The target is a pseudouridine synthase RsuA/RluA-like domain-containing protein from Candidatus Magasanikbacteria.

Target sequence: METKPQKNPKIYIALNKPVDYSVSTDGEQNLLVSDLIIKENYAGNYNKDLNAKDYFINAPDKDSEGLAILTNDQGASAWFARLYCEYELTIGRPLIRDAKKVLEAGMNIDGEFFPGIKIKREFNKGKRTIITINLKGKETRIRRMFGRLGYNISIIRRTKIGKLKLGTLPVGKWQLAKKEEVV

Starting nanobody, numbered sequentially along the chain: QVQLVESGGGSVQAGGSLRLSCAASGSTSRIAIMGWFRQAPGKEREGVAALDVFTRKTYYADSVKGRFTVSLDNAKNTVYLQMNSLKPEDTALYYCAASERAPFYLLEPENYAYWGQGTQVTVSA

Predicted complex (target, then binder):
């Protein structure tokens, strides 16, 4: 009979990351995502104390915002790598038809092929255009692909990781999740 | 837009205390940093204290450490500066400031987009 050792209870944290916070130090300018997991930022009706030191973290890039996951699940790197994420992008003008086709087909940039990005929705809001995309892999691909086509992205906001939606979680707040709500 | 209104300034003798308030209103949900700055006559505006609204970490100029405390009442969107053991050198016009960005140097005035009109603090010898 084979038994799996019971280690610590696995905890999964969903966080709405504000812009300017990083997962780890990358030089002089680092405000840490882990520092947002304080009892006052729990999204429930009361303060909830939770020590998330040394948790695995997957979060939007420093200059991006939105849904992040923190967990003590040591398998998280592997199962996260298989997930699609949704992002809302704010750009200064509508995507022209040819740009949309190129983004969805994929692009060569500096000798490297970048796979296509699925454009789920586009709508205009005043002088801004909001694009919803779905992709797997590194977020940095988004800025490179749009930037190569002449689109500067003012806001990148991750709104979904696998099955888990950002929902109404306020900026800077965190809540608990279950693995099956993500994977 | 964000509006900031300071209050609580006044005159006090050296060694005394004052508590400044800064009420924030408008589109405040994305404010990341709130700070206190001061400007004495003939001098440049300098950072006094700052508070990261999301992490609750506080930052102080060396000249006020141990004497001043910044705090947040999130329910009222109000930041406070408790000033104890006041010195004549603390005499200045005190400004509340806010930023939607979390800059590396929190006590630099150029990193703040929103400013109050200021409240005068005068400390007599």
């Amino acid at each position: 009979m084979e038994t799996k050792p019971q280690k610590n209870p696995k905890i999964y944290i969903a966080l709405n990351k504000p812009v300017d916070y990083s997962v780890s130090t990358d030089g002089e300018q680092n405000l840490l995502v882990s520092d947002l997991i304080i009892k006052e930022n729990y999204a429930g009706n009361y303060n909830k104390d939770l020590n998330a030191k040394d948790y695995f973290i997957n979060a939007p890039d420093k200059d991006s915002e939105g849904l992040a996951i923190l967990t003590n699940d040591q398998g998280a790197s592997a199962w996260f790598a298989r997930l699609y994420c949704e992002y809302e992008l704010t750009i200064g003008r509508p995507l022209i038809r040819d740009a949309k086709k190129v983004l969805e087909a994929g692009m060569n940039i500096d000798g490297e092929f970048f796979p296509g990005i699925k454009i789920k929705r586009e709508f205009n809001k005043g002088k801004r255009t909001i694009i919803t995309i779905n992709l797997k892999g590194k977020e940095t691909r988004i800025r490179r692909m749009f930037g190569r086509l002449g689109y500067n992205i003012s806001i990148i906001r991750r709104t979904k990781i696998g099955k888990l939606k950002l929902g109404t979680l306020p900026v800077g707040k965190w809540q608990l999740a279950k693995k099956e709500e993500v994977v | 837009q964000v509006q900031l209104v300071e209050s609580g300034g006044g005159s006090v003798q050296a060694g005394g205390s004052l508590r400044l308030s800064c009420a924030a209103s408008g589109s405040t949900s994305r404010i990341a940093i709130m700070g206190w700055f001061r400007q004495a006559p003939g001098k440049e505006r300098e950072g006094v204290a700052a508070l990261d609204v999301f992490t609750r970490k506080t930052y102080y100029a060396d000249s006020v450490k141990g004497r001043f405390t910044v705090s947040l009442d999130n329910a009222k969107n109000t930041v406070y500066l408790q000033m104890n053991s006041l010195k004549p050198e603390d005499t200045a016009l005190y400004y509340c400031a806010a930023s939607e960005r979390a800059p590396f140097y929190l006590l630099e005035p150029e990193n703040y987009a929103y400013w109050g009109q200021g409240t005068q603090v005068t400390v007599s010898a």

Every structure and effect described here comes from a computed prediction rather than a measurement.

The K57P/F104M variant is predicted to bind far more weakly than the starting nanobody. Originally, K57 in CDR2 forms a salt bridge with the target's D35, and F104 in CDR3 rests against its E28 and Q29. The variant has no reliable bound structure. Proline removes the charge and restricts the backbone, a plausible cause, though methionine may contribute.

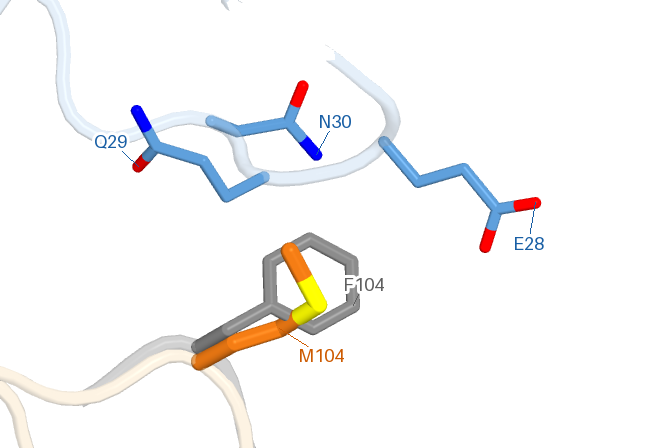
F104M near target E28, Q29 and N30, with the old side chain gray, the new one orange and target residues blue. Each close-up shows one of several predicted models, with close polar atoms joined by dashes; the text follows the consensus of the predictions, so the two can differ.

Per the model, Y59V/A102S/P103I probably lowers affinity. Position 59 makes no lasting contact either way, S102 keeps alanine's contacts with target D20 and Y21, and I103 only grazes target L31. The losses appear in CDR2, where F54 leaves the target's Y21 and L36, and T55 trades L36 for Y21.

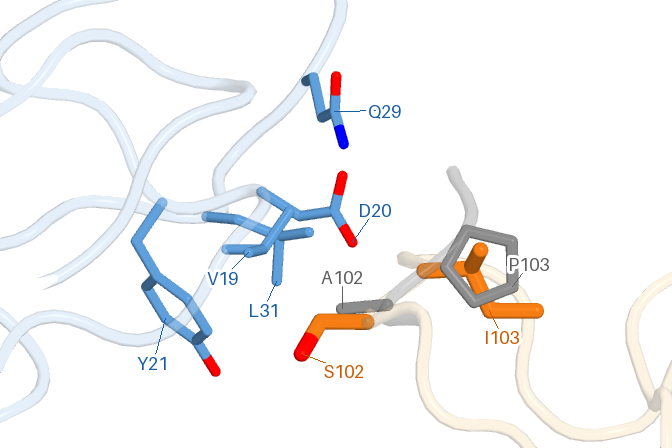
A102S and P103I beside target D20, Y21 and L31.

T55G/S99N/E100G leaves the nanobody a weaker predicted binder. T55 normally lies against target D35 and L36, and glycine offers only a backbone hydrogen bond to Y21. Positions 99 and 100 make no steady contact. R101 gains the target's V19, but F54, K57 and A102 each lose some packing, so threonine may help seat its neighbors.

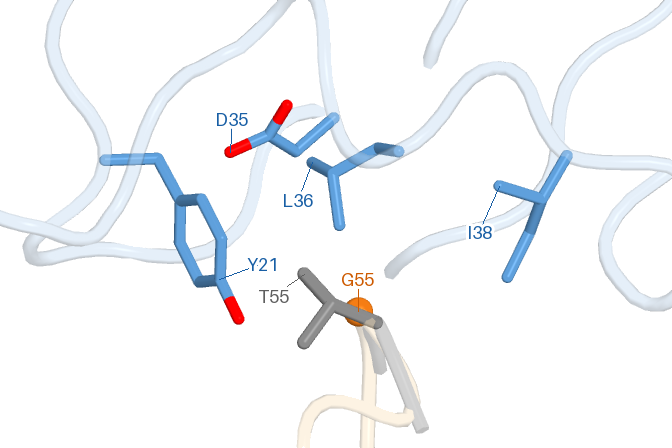
T55G with target Y21, D35 and L36.

With T55R/F104K introduced, predicted affinity holds about steady. R55 reaches target Y21, L31 and D35, while K104 gives up Q29 and forms a salt bridge with E28. Meanwhile, the binder's D52 loses its hydrogen bond to Y21, and F54 and K57 lose some packing. Gains and losses may cancel, and the starting nanobody remains the best design so far.

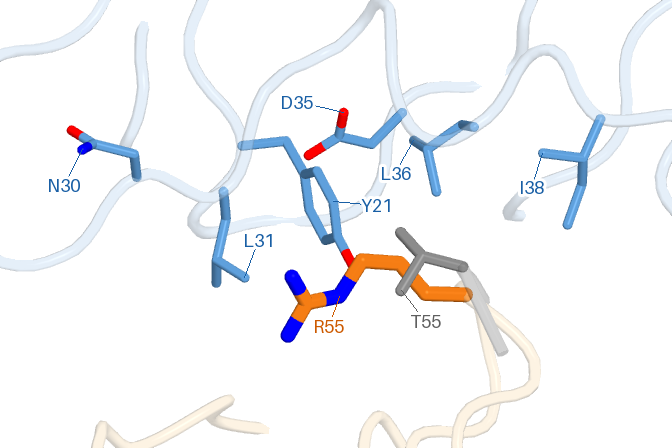
T55R among target Y21, L31 and D35.

The D52F/F54V variant is a much weaker binder in the prediction, with no dependable pose. D52 had hydrogen-bonded to target Y21, and the F54 ring had nestled among P18, Y21, L36, V171 and G172. Phenylalanine cannot make that bond, and valine probably fills too little of that largely nonpolar pocket.

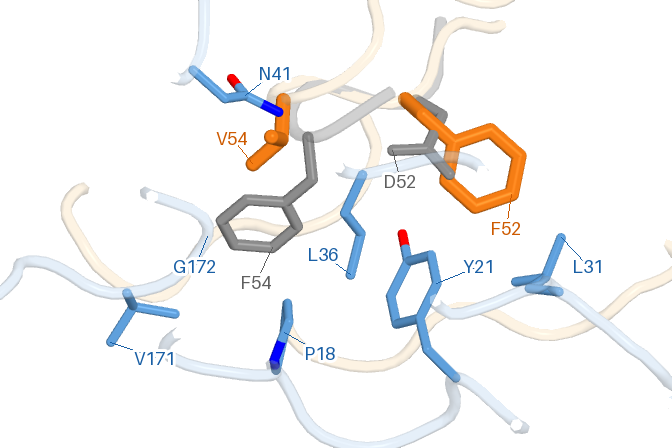
D52F and F54V, laid onto the earlier pose, near target P18, Y21 and L36.

The model suggests that F54Y/R56K reduces affinity. Y54 keeps all of phenylalanine's pocket partners and its backbone hydrogen bond to target N41. K56 lies against target I38, as arginine did. The contacts do not explain the decline.

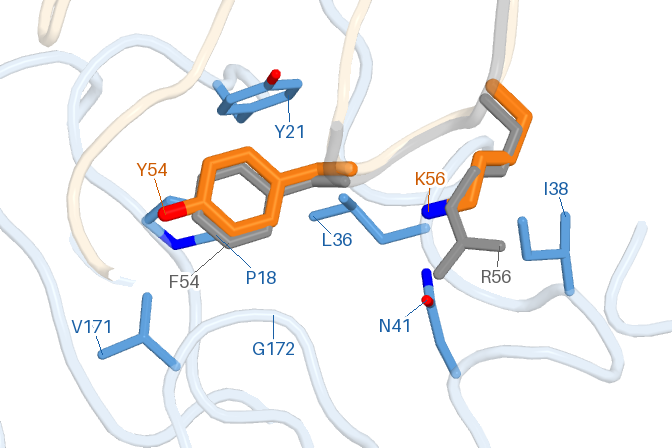
F54Y and R56K with target Y21, L36, I38 and N41.

A102E/F104Y makes for a far weaker predicted binder, and no convincing complex forms. A102 had sat against target D20 and Y21, hydrogen-bonding to D20 through its backbone. Glutamate would bring bulk and negative charge next to that aspartate. This seems more disruptive than adding a hydroxyl at 104, though the swaps are not separated.

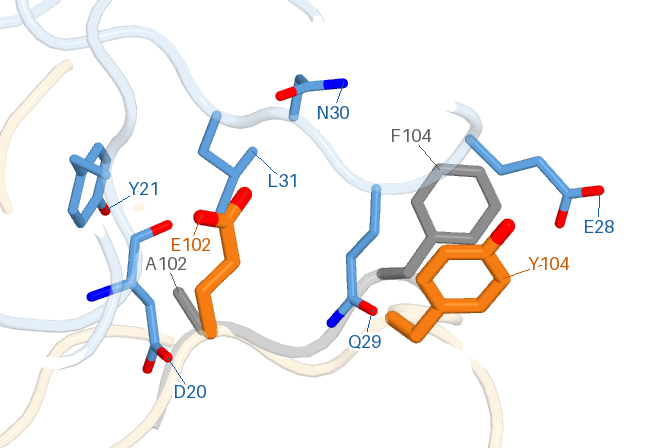
A102E and F104Y, laid onto the earlier pose, near target D20, Y21 and E28.

With T55H/R101G, computed affinity falls sharply and the binding pose becomes uncertain. Glycine removes R101's packing and salt bridge with target D20, and may loosen CDR3. Histidine also puts a ring where threonine fitted against target D35 and L36.

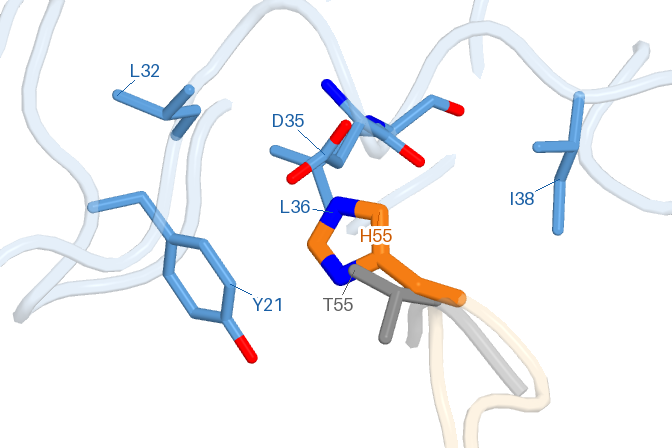
T55H, laid onto the earlier pose, beside target D35 and L36.

The R101H/A102S variant is expected to bind far more weakly than the best design so far, and it also lacks a trustworthy pose. An earlier candidate with S102 kept its contacts with target D20 and Y21, so suspicion falls on H101. Shorter and mostly uncharged, histidine is a poor substitute in the D20 salt bridge.

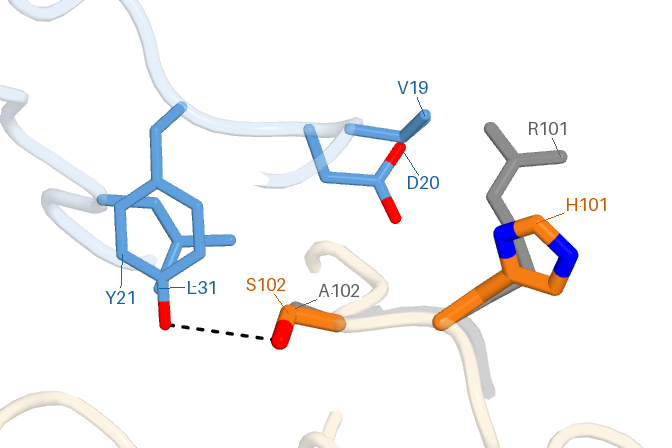
R101H and A102S near target D20 and Y21.

According to the model, F54H/F104K probably does little to affinity. The smaller H54 ring keeps most pocket contacts but loses target G172, while K104 again pairs with target E28. A looser pocket fit may offset the new salt bridge, and the starting nanobody stays in place.

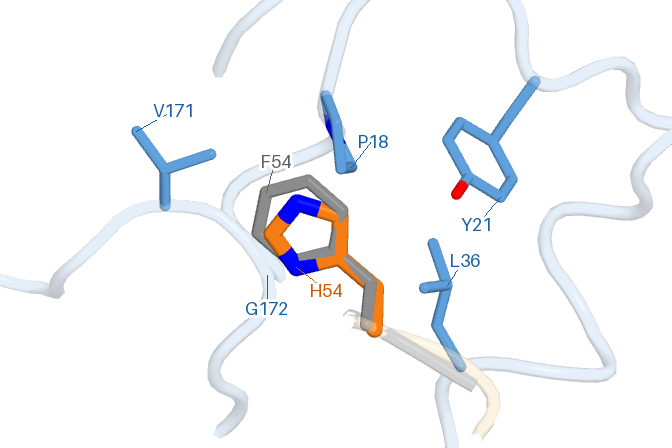
F54H among target P18, Y21, L36, V171 and G172.

F54W/F104Y leaves the binder weaker in the prediction. W54 reaches the same target residues as phenylalanine, but its neighbor T55 loses L36. Y104 only skims the target's D26 to Q29 and K62, where phenylalanine had packed against E28 and Q29. Either larger ring could be unsettling the fit.

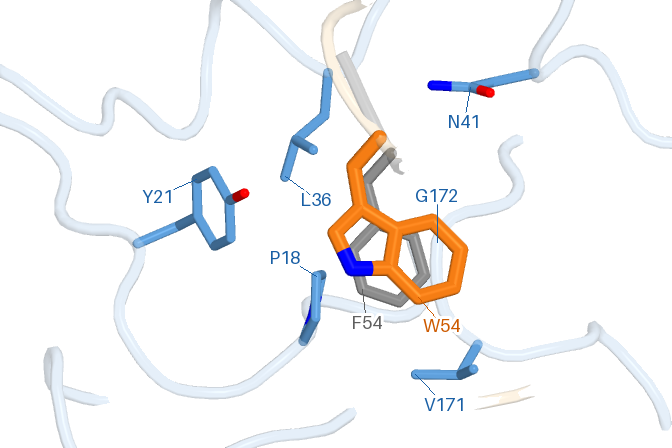
F54W with target P18, Y21, L36 and V171.

Once R30N/F54A/R101Q is introduced, predicted affinity drops steeply, with no credible pose. The swaps remove the pocket ring and two salt bridges, one from R30 in CDR1 to target E65 and one from R101 to target D20. Their shares of the loss cannot be separated.

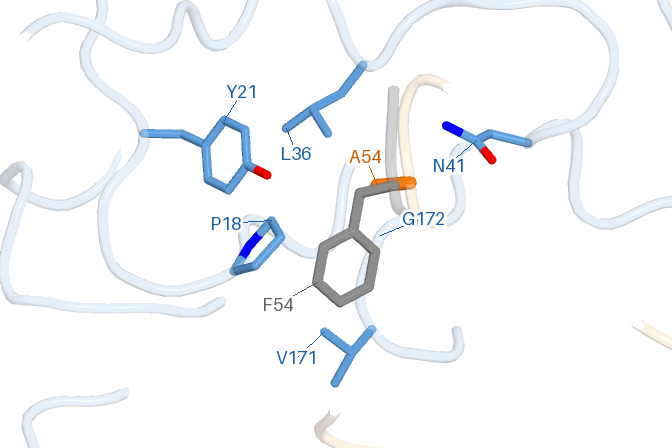
F54A, laid onto the earlier pose, near target P18, Y21 and L36.

The F54D/Y59I/F104L variant is predicted to be a far weaker binder, again without a settled pose. Aspartate puts a small, charged group into the target's largely nonpolar pocket, which is probably costly. L104 also replaces the ring that lay against target E28 and Q29, while Y59 had no steady contact to lose.

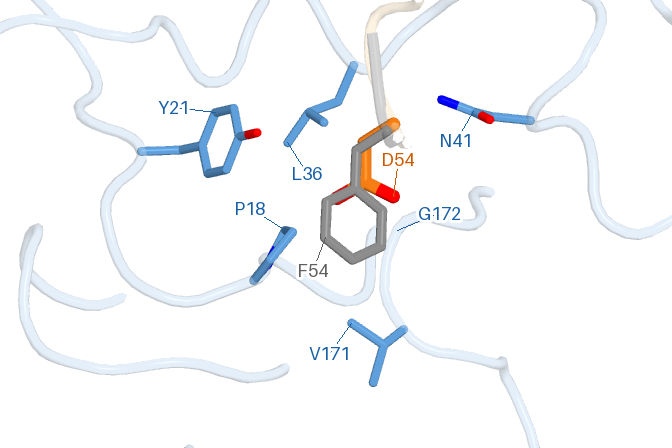
F54D, laid onto the earlier pose, near target Y21, L36 and V171.

Per the model, R30K/R56H probably lowers affinity a great deal. K30 keeps the positive charge but loses the salt bridge to target E65, perhaps because lysine lacks arginine's reach. H56 shifts from target I38 to E40, and the binder's A102 loses contact with Y21.

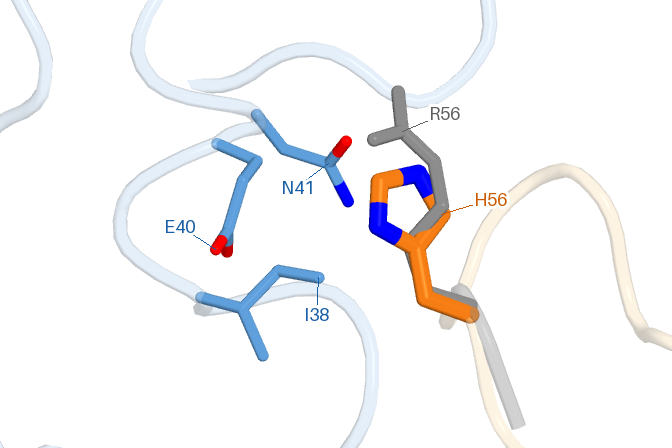
R56H beside target I38, E40 and N41.

T55S/F104W leaves the nanobody with weaker expected binding. Serine, lacking threonine's methyl group, keeps target D35 but loses L36, and W104 merely brushes target Q29 and K62. R101 gains V19, but F54 loses L36 and A102 loses Y21, suggesting looser packing in both loops.

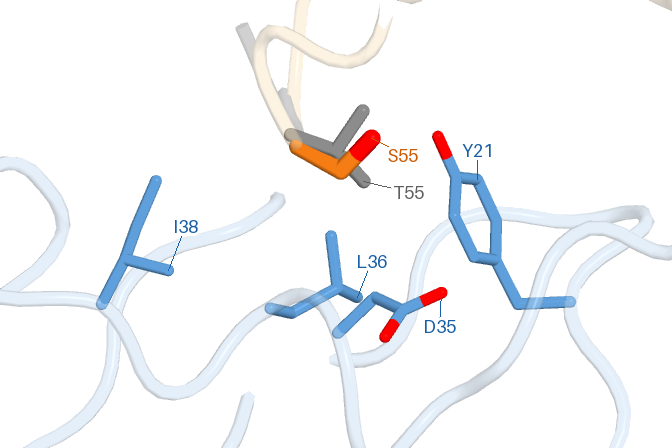
T55S with target Y21, D35 and L36.

With F54Y/F104K introduced, predicted affinity rises, and this candidate becomes the best design so far. Y54 preserves the pocket contacts and the backbone bond to target N41, while K104 forms the salt bridge with target E28. Lysine plausibly suits that acidic neighbor, and tyrosine fills the pocket more fully than histidine did. Both swaps appeared earlier with other partners and brought no gain, so the credit goes to the pair.

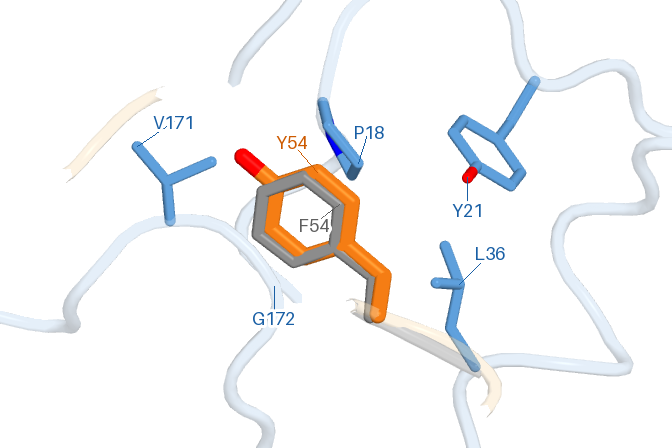
F54Y among target P18, Y21, L36, V171 and G172.

Built on that design, the S99D/P103Y variant is a stronger predicted binder and is carried forward. Position 99 still has no steady target contact, and Y103 grazes target L31 much as proline did. K104 even loses its salt bridge with E28. The contacts do not explain the gain, though the swaps might favor a useful CDR3 shape.

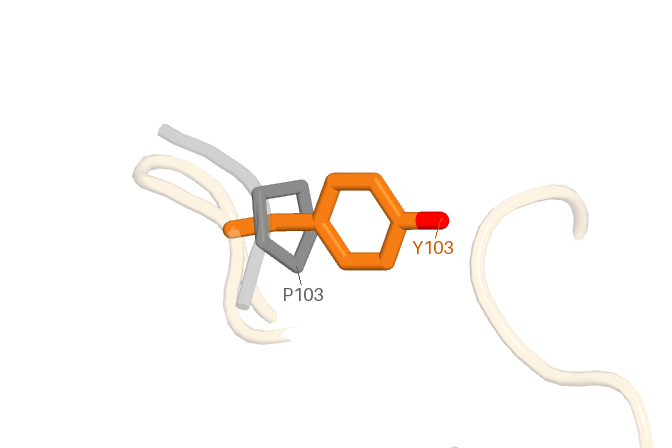
P103Y, with no target residue close enough to be drawn.

Added on top, V53L/Y59E/E100R probably boosts affinity, according to the model, and is kept. Y59 had lightly touched target N30, but none of the three new side chains makes a steady contact. Any benefit is presumably indirect, through loop shape or charge distribution.

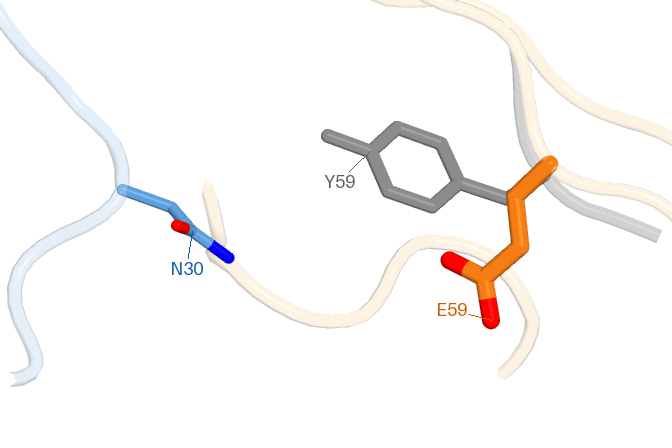
Y59E near target N30.

The best design overall carries V53L/F54Y/Y59E/S99D/E100R/P103Y/F104K. It has a confidently modelled interface and is predicted to bind far better than the starting nanobody.

Its sequence is: QVQLVESGGGSVQAGGSLRLSCAASGSTSRIAIMGWFRQAPGKEREGVAALDLYTRKTEYADSVKGRFTVSLDNAKNTVYLQMNSLKPEDTALYYCAADRRAYKYLLEPENYAYWGQGTQVTVSA

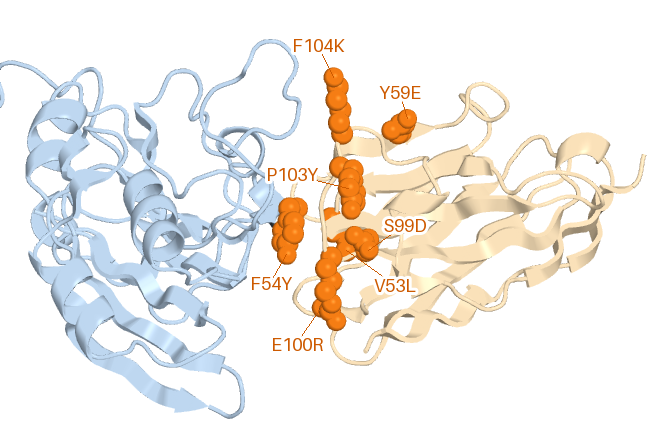
The whole final complex, with the target pale blue, the binder pale orange and side chains that differ from the start as orange spheres.

Against this target, the predictions favor an aromatic ring at binder position 54, in the pocket formed by P18, Y21, L36, V171 and G172. Tyrosine does best there when paired with K104, which ends up hydrogen-bonded to the backbone of target E28. They also favor positive side chains facing the target's acids: R30 at E65, K57 at D35 and R101 at D20. Around these, the best design keeps D52 bonded to Y21, T55 against D35, R56 against I38 and E40, and a small A102 against D20 and Y21.

The predictions argue against combinations that put a small or acidic residue at 54, glutamate at 102, or tyrosine or tryptophan at 104, and against those that give up the three salt bridges. Positions 53, 59, 99, 100 and 103 offer room for improvement with little direct contact, although every swap was judged together with others.